# Shaping a minibinder for an Arm DNA-binding domain

The binder covers a mixed surface on an Arm DNA-binding domain-containing protein from Bacteroidota: a hydrophobic patch where strands meet a helix, flanked by charged strand residues and a lysine-rich loop. Every structure and outcome here is computed, and nothing has been measured.

Target: MLESSFGLTFFLKVPKKPKKMRFIYFRVTVDGIPKETSTKRKWDIERWNQETGRAIGTKEDARSINNFLESLSNKIANAKTDLISNDITVTTERVSSKNKP

Starting binder, with three helices: MSLEEEIRKLIDDIRDFLSDARNVLDKLSKGEKPSKQEIQDVKSLANEVKDDLILILAMVLGGGGKAKAAALIVEEAKEFLQ

The two are predicted to dock like this:
Amino acid sequence: MLESSFGLTFFLKVPKKPKKMRFIYFRVTVDGIPKETSTKRKWDIERWNQETGRAIGTKEDARSINNFLESLSNKIANAKTDLISNDITVTTERVSSKNKP
Amino acid sequence: MSLEEEIRKLIDDIRDFLSDARNVLDKLSKGEKPSKQEIQDVKSLANEVKDDLILILAMVLGGGGKAKAAALIVEEAKEFLQ
């Protein structure tokens, strides 16, 4: 059976009043269970690619925000790895205890 | 985030969804054409409501370990955001 997985998506939050500048959010999914929060950064919906979760274009501001999003993506990947490593450590201790006698 | 906070988010997202959906319906009743972005925003809000419900159900019905894992990853990332 295919195991559910880890997901990460960046998206622009729909504002309460119509605006082109929207807050960038990210959503982490663990086995289909989502959790999201704001990056506290804004971007222009007309210069956003929903399929890639990145700003469109090569202008300095687009490159800067995409670099930020890439750095944040790496931080999130590290947080996931730390969680898995901690879980593996707990499992190893349990196996060692069973093998003792 | 607590179950109370997640329920409050759900209610707020439902209100936003209903507000945007009503705007689309009002335009249609007047013979006006809603923009592509207006339609996409209604879809996005519907997805937010769905995601809120999935998380709440996980917290209540025994998927809480996965909800906790997702929350821990988000909280660690938030420290980076400062």

Each candidate is built on the incumbent, the best design so far, and compared with it. Changes are always in the binder, and three-letter names refer to the target unless marked otherwise.

## Alanine 69 to glycine, phenylalanine 80 to methionine, leucine 81 to lysine

In helix 3, alanine grazes Val30, while phenylalanine and leucine both lie against Phe68 and Leu72. What happens when all three change?

Computed binding falls sharply. Methionine moves to Asn78 and Ala79, and lysine finds no lasting partner. Losing hydrophobic cover over Phe68 and Leu72 probably contributes.

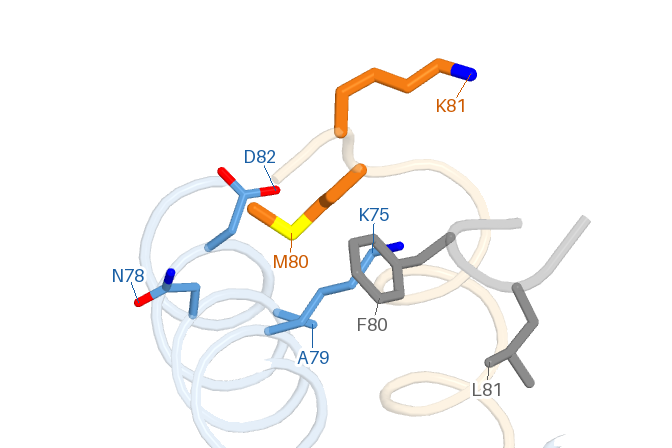
Phenylalanine 80 to methionine and leucine 81 to lysine near target Asn78 and Ala79, old binder overlaid on the new pose (old side chains gray, new orange, target blue). Here and below, any dashes link polar atoms that lie close in one sampled model; the discussion ignores those that don't recur across predictions.

## Aspartate 41 to leucine, aspartate 51 to glutamine, isoleucine 54 to leucine

These helix 2 aspartates pair with Arg22 and Arg27, and isoleucine rests on Ile33 and Pro34. How does a less acidic helix fare?

It is predicted to bind far worse. No reliable pose emerges, so the cause is unclear, although both arginines lose these charged partners.

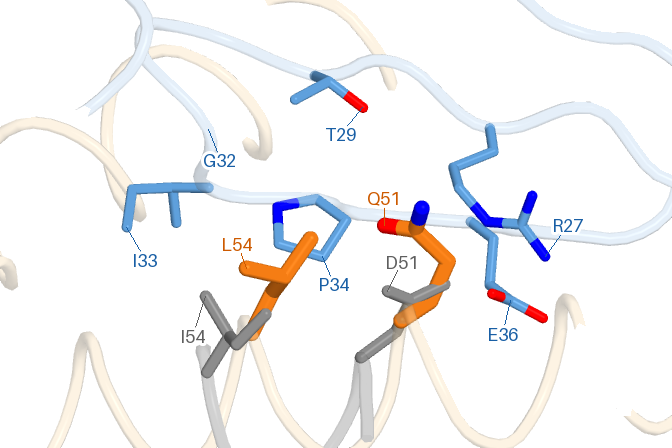
Aspartate 51 to glutamine and isoleucine 54 to leucine, with target Arg27, Ile33 and Pro34.

## Lysine 66 to proline

Early in helix 3, lysine touches Ile33 and forms a salt bridge with Asp31. What does proline do here?

Predicted affinity is higher, making this candidate the incumbent. Proline meets Val30, Asp31 and Ile33, and the binder's Ala69 settles onto Val30. Proline often suits a helix's first turn, and snug packing seems to outweigh the salt bridge.

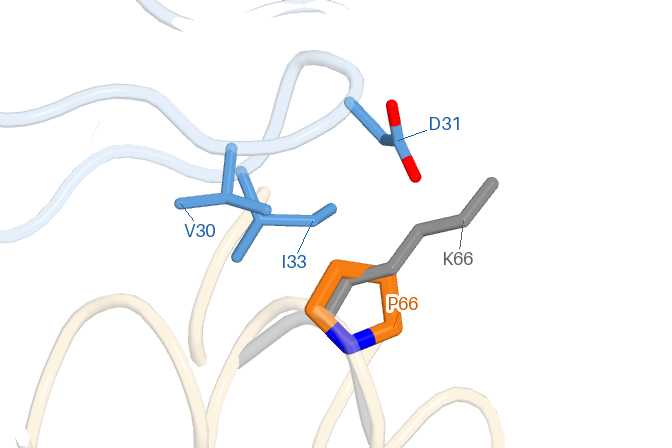
Lysine 66 to proline, with target Val30, Asp31 and Ile33.

## Glutamate 48 to phenylalanine, alanine 70 to serine, lysine 78 to serine

Glutamate pairs with Lys13 and Arg27; in helix 3, alanine touches Val30 and lysine touches Thr37. How do a ring and two serines compare?

This is expected to be a much weaker binder. Phenylalanine reaches Phe11 and Lys13, serine 70 keeps Val30, and serine 78 only brushes Thr37. Thinner packing there may matter, but no change is isolated.

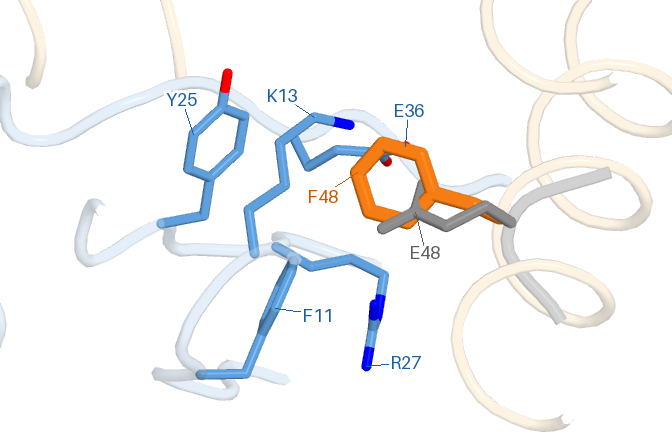
Glutamate 48 to phenylalanine, with target Phe11, Lys13 and Arg27.

## Leucine 55 to asparagine, alanine 71 to phenylalanine, isoleucine 73 to alanine

Leucine and alanine skim Lys35, whereas isoleucine nestles among Phe6, Val28, Ala79 and Leu83. What follows from redistributing this bulk?

Computed binding drops steeply, and the placement is uncertain. Shrinking isoleucine plausibly leaves a hydrophobic hollow unfilled.

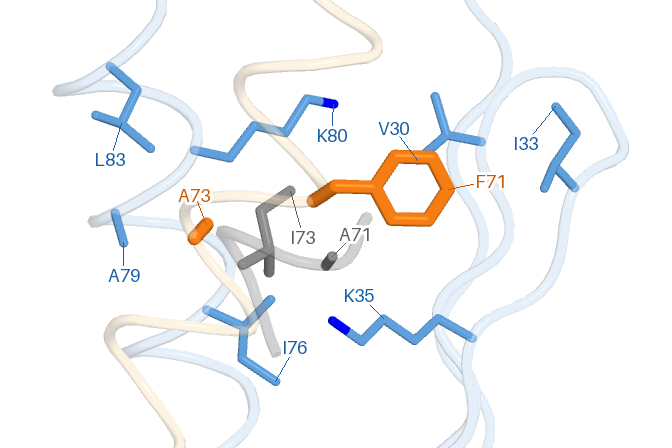
Isoleucine 73 to alanine and alanine 71 to phenylalanine, with target Lys35, Ala79 and Leu83.

## Glutamate 48 to glutamine, alanine 70 to lysine, leucine 72 to tyrosine

Glutamate bridges Lys13 and Arg27, alanine sits on Val30, and leucine meets Leu83. How does the interface take these replacements?

They are expected to reduce affinity greatly. There is no dependable pose to inspect, but lysine may be too long and charged for the space beside Val30.

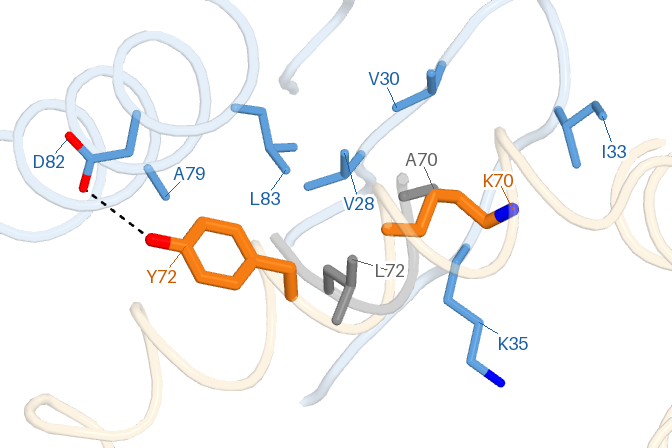
Alanine 70 to lysine and leucine 72 to tyrosine, with target Val30 and Leu83.

## Aspartate 12 to glutamine, glutamine 37 to phenylalanine, leucine 81 to arginine

Aspartate, in helix 1, pairs with Lys16; glutamine, in helix 2, grazes Ile45; leucine contacts Thr39, Phe68 and Leu72. What is the net effect?

The candidate is predicted to bind worse. Phenylalanine packs against Ile45, and arginine hydrogen-bonds to Thr37 and Ser38. However, arginine leaves the hydrophobic patch and approaches positively charged Lys40, while helix 1 loses salt bridges. These costs apparently dominate.

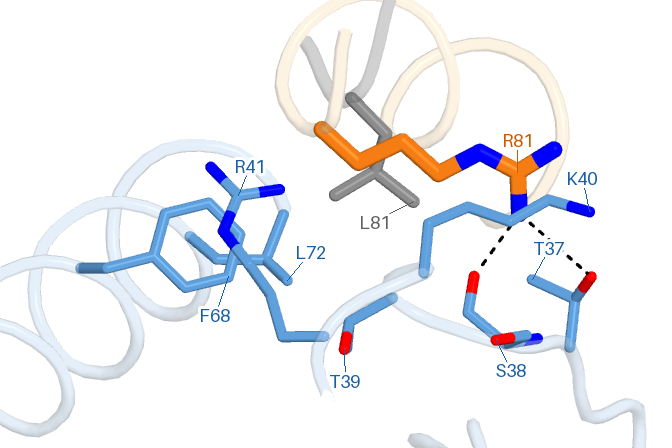
Leucine 81 to arginine, with target Thr37, Ser38 and Lys40.

## Glutamate 6 to aspartate, lysine 9 to aspartate, glutamate 48 to serine

Glutamate 6 pairs with Lys35, lysine with Glu36, and glutamate 48 with Lys13 and Arg27. What do shorter side chains bring?

Predicted affinity is lower. Aspartate 6 keeps its bridge, but aspartate 9 has no stable contact and serine scarcely reaches Lys13. Losing charge pairs with nothing in return is a likely cause.

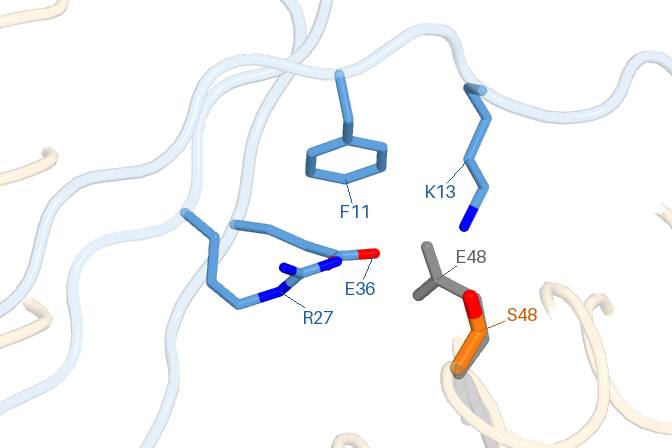
Glutamate 48 to serine, with target Lys13, Arg27 and Glu36.

## Serine 44 to asparagine, alanine 67 to proline, lysine 78 to glutamine

Serine brushes Val14, alanine brushes Ile33, and lysine lies on Thr37. Where do these changes lead?

Computed binding goes down a long way. Proline packs on Ile33 and glutamine hydrogen-bonds to Thr37, so the local contacts do not explain it. Consecutive prolines might distort helix 3, and helix 1 loses a bridge to Lys13.

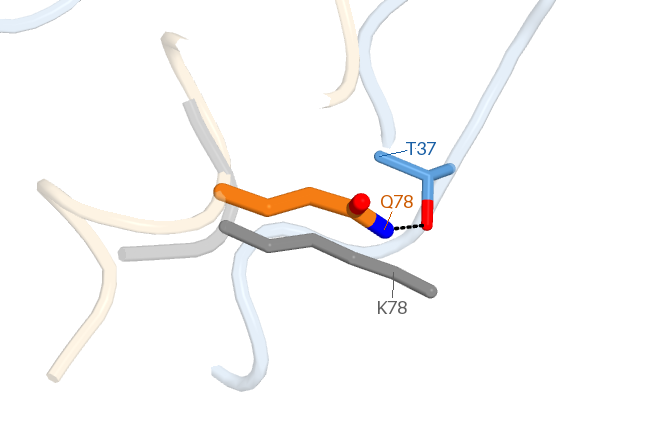
Lysine 78 to glutamine, with target Thr37.

## Glutamate 6 to aspartate, aspartate 16 to asparagine, leucine 81 to isoleucine

The acids pair with Lys35 and Lys16 respectively, and leucine covers Thr39, Phe68 and Leu72. Do conservative changes matter?

Together they are expected to enhance affinity, and all three are carried forward. Aspartate retains Lys35 and asparagine rests on Lys16. Isoleucine trades Phe68 for Phe26 and Lys40, and its backbone hydrogen-bonds to Arg41. That fit may help, though the credit cannot be divided.

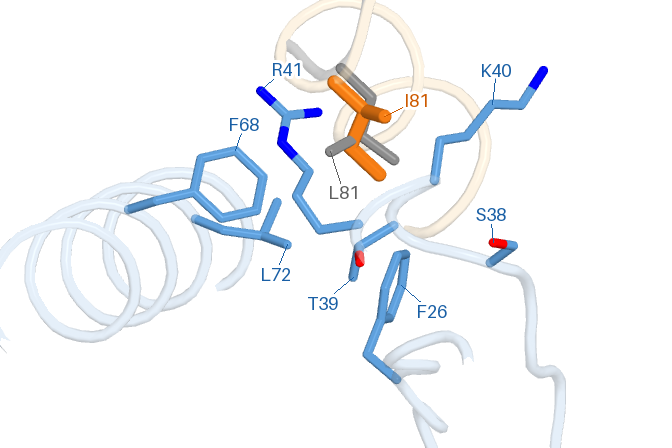
Leucine 81 to isoleucine, with target Phe26, Lys40, Arg41 and Leu72.

## Aspartate 51 to asparagine

Aspartate touches Pro34 and pairs with Arg27, but sits near negatively charged Glu36. What if it becomes neutral?

Predicted affinity is about the same, so the incumbent stays. Asparagine hydrogen-bonds to Glu36, which, with the repulsion relieved, seems to offset the lost salt bridge.

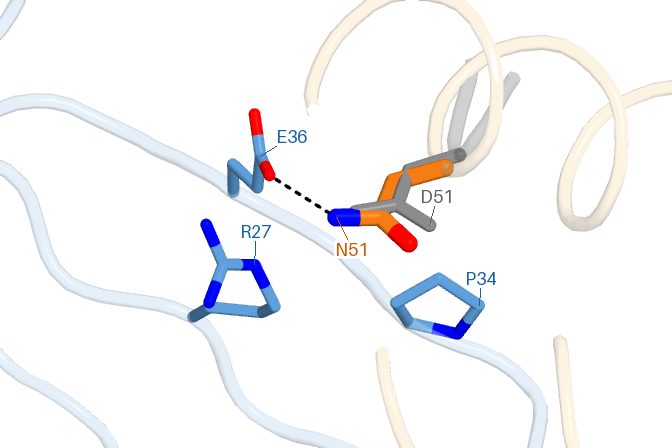
Aspartate 51 to asparagine, with target Arg27, Pro34 and Glu36.

## Serine 2 to threonine, isoleucine 39 to valine, alanine 69 to serine

Of these, only alanine holds a contact, with Val30. Does the trio make a difference?

Computed binding hardly moves, and the changes are not kept. Serine 69 still fits against Val30, probably because it is small, and the others remain off the interface.

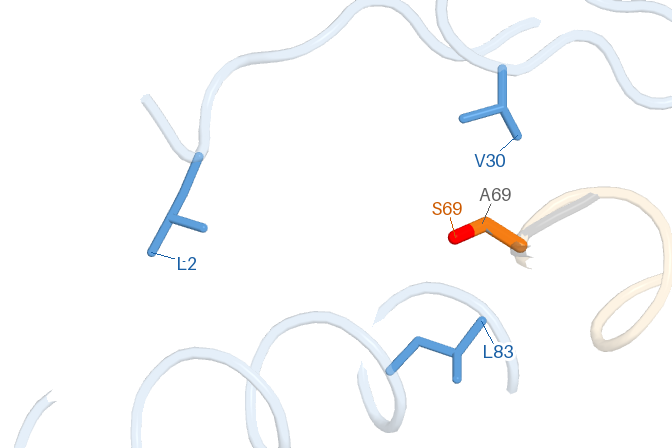
Alanine 69 to serine, with target Val30 and Leu83.

## Aspartate 51 to phenylalanine, leucine 55 to methionine, isoleucine 81 to leucine

Aspartate pairs with Arg27, leucine now rests on Lys35, and isoleucine contacts Phe26 and Leu72. How does this greasier combination behave?

It is predicted to bind much worse. The pose shifts, taking phenylalanine to Val30, methionine to Phe26, and leucine 81 out of contact. Leucine served there earlier, so the ring at polar position 51 is a likelier suspect.

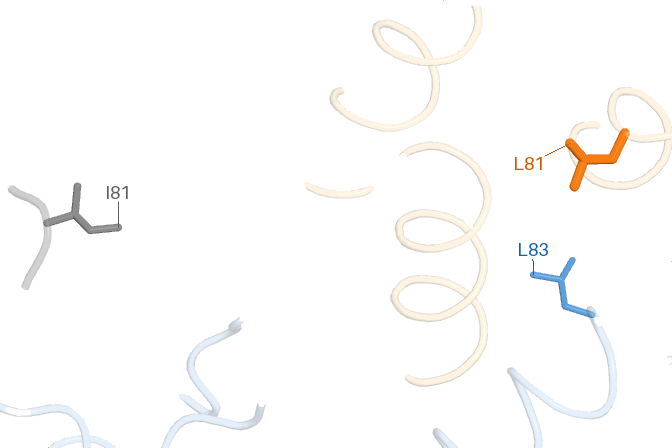
Isoleucine 81 to leucine, with target Leu83 and the old binder overlaid on the new pose.

## Glutamine 37 to glycine, glutamate 48 to lysine, aspartate 51 to phenylalanine

Glutamine now touches Ile45, while the acids pair with Lys13 and Arg27 respectively. What comes of recasting helix 2 this way?

Predicted affinity is far lower, with no trustworthy pose. Lysine could repel the basic residues opposite, phenylalanine cannot make polar bonds, and glycine may loosen the helix.

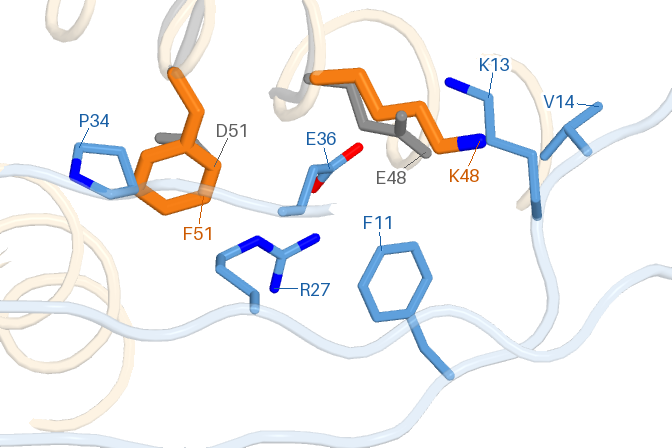
Aspartate 51 to phenylalanine and glutamate 48 to lysine, overlaid on the earlier pose near target Lys13 and Arg27.

## Leucine 45 to tryptophan, alanine 71 to glutamine, isoleucine 81 to aspartate

Leucine lies on Val14, alanine skims Lys35, and isoleucine sits against Phe26 and Leu72. What results here?

A far weaker binder is expected. Tryptophan keeps Val14 and glutamine meets Lys35, but aspartate loses isoleucine's contacts. A charge again seems ill suited to position 81.

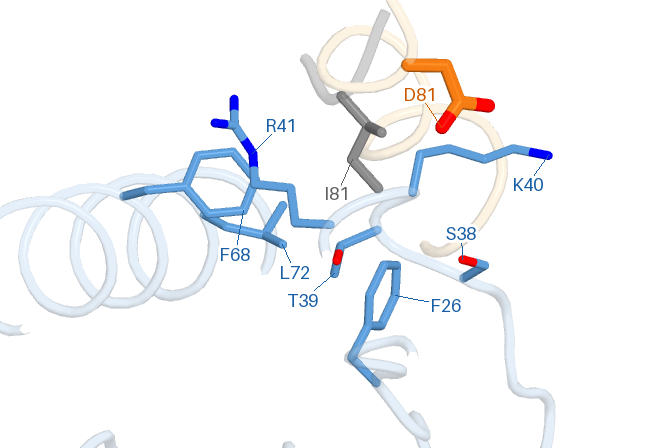
Isoleucine 81 to aspartate, with target Phe26, Thr39 and Leu72.

## Aspartate 20 to histidine, aspartate 51 to asparagine, leucine 55 to phenylalanine

Aspartate 20, in helix 1, grazes Val14; aspartate 51 pairs with Arg27; leucine touches Lys35. How do these three changes combine?

Computed binding goes up, giving a new incumbent. Histidine packs on Val14 and hydrogen-bonds to the backbone of Pro15 and Lys16. Asparagine bonds to Glu36, and phenylalanine spans Pro34 and Lys35. Since asparagine alone made little difference, the gain probably involves one or both rings.

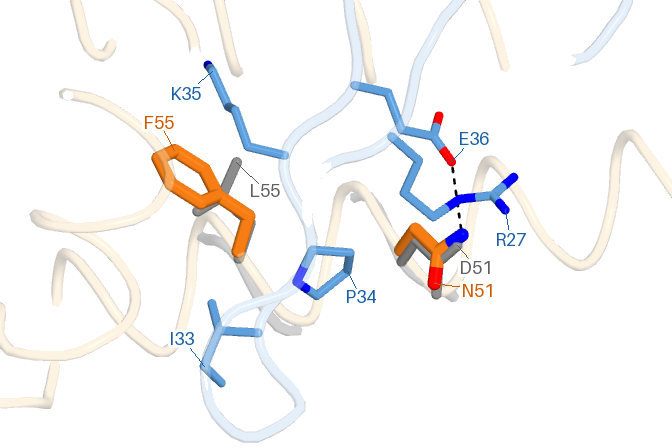
Aspartate 51 to asparagine and leucine 55 to phenylalanine, with target Pro34, Lys35 and Glu36.

## Histidine 20 to glutamine

Histidine engages the loop from Val14 to Lys16. What does glutamine do in its place?

The candidate is predicted to bind about equally well, and histidine stays. Glutamine keeps a hydrogen bond to the Pro15 backbone, suggesting that a donor with enough reach suffices.

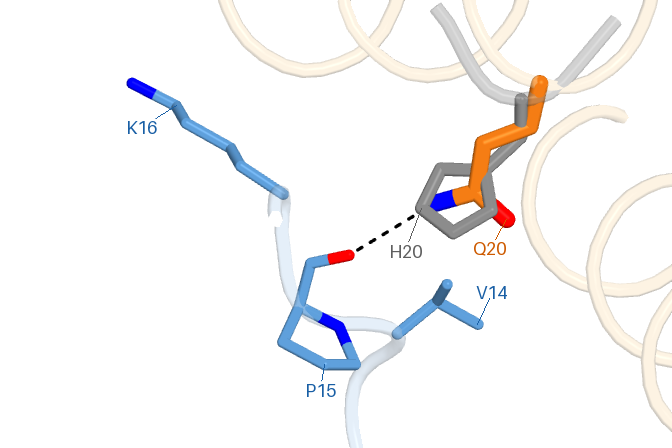
Histidine 20 to glutamine, with target Val14, Pro15 and Lys16.

## Glutamate 48 to tyrosine, valine 74 to alanine, phenylalanine 80 to tryptophan

Glutamate pairs with Lys13, valine contacts Phe26, Val28, Lys35 and Thr37, and phenylalanine lies along the target's helix. How does this reshaping compare?

Predicted affinity is essentially unchanged, and the incumbent remains. Tyrosine packs on Phe11, Lys13 and Val14 and bonds to Val14's backbone. Alanine retains only Phe26, and tryptophan gives up Phe68. Gains and losses may cancel.

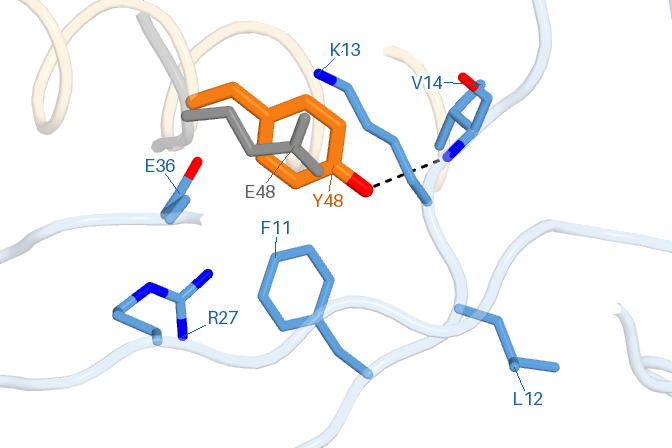
Glutamate 48 to tyrosine, with target Phe11, Lys13 and Val14.

## The resulting design

The best design is predicted to bind far better than the start. It carries the binder residues Asp6, Asn16, His20, Asn51, Phe55, Pro66 and Ile81.

Final binder: MSLEEDIRKLIDDIRNFLSHARNVLDKLSKGEKPSKQEIQDVKSLANEVKNDLIFILAMVLGGGGPAKAAALIVEEAKEFIQ

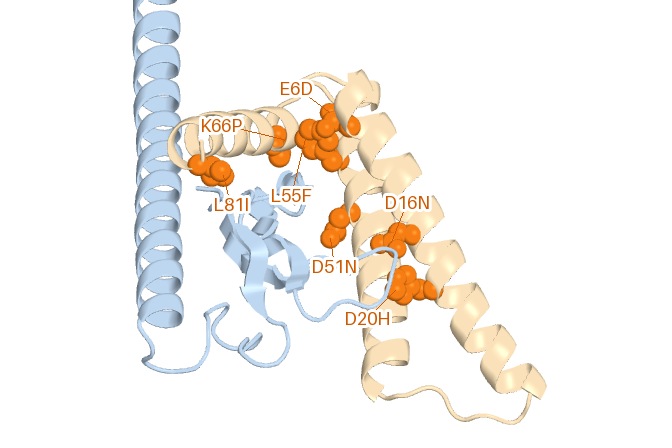
The final complex, target pale blue and binder pale orange, with side chains that differ from the start as orange spheres.

## What this target wants

The predictions favor a hydrophobic face on helix 3: isoleucine at 73 against Val28 and Leu83, an aromatic at 80 on the target's helix, and isoleucine at 81 against Phe26 and Leu72. Near Val30 they favor proline at 66, the only gain traced to a single change, and small residues at 69 and 70.

On the other helices, the favored design pairs acids at 6, 13, 41 and 48 with the target's lysines and Arg22, and lysine 9 with Glu36. It has a hydrogen-bond donor at 20 for the loop backbone, aspartate or asparagine at 51, and hydrophobic residues at 54 and 55 over Pro34.

The predictions argue against a charge at 81, alanine at 73, phenylalanine at 51, and lysine at 48 or 70, although each was tried only alongside other changes.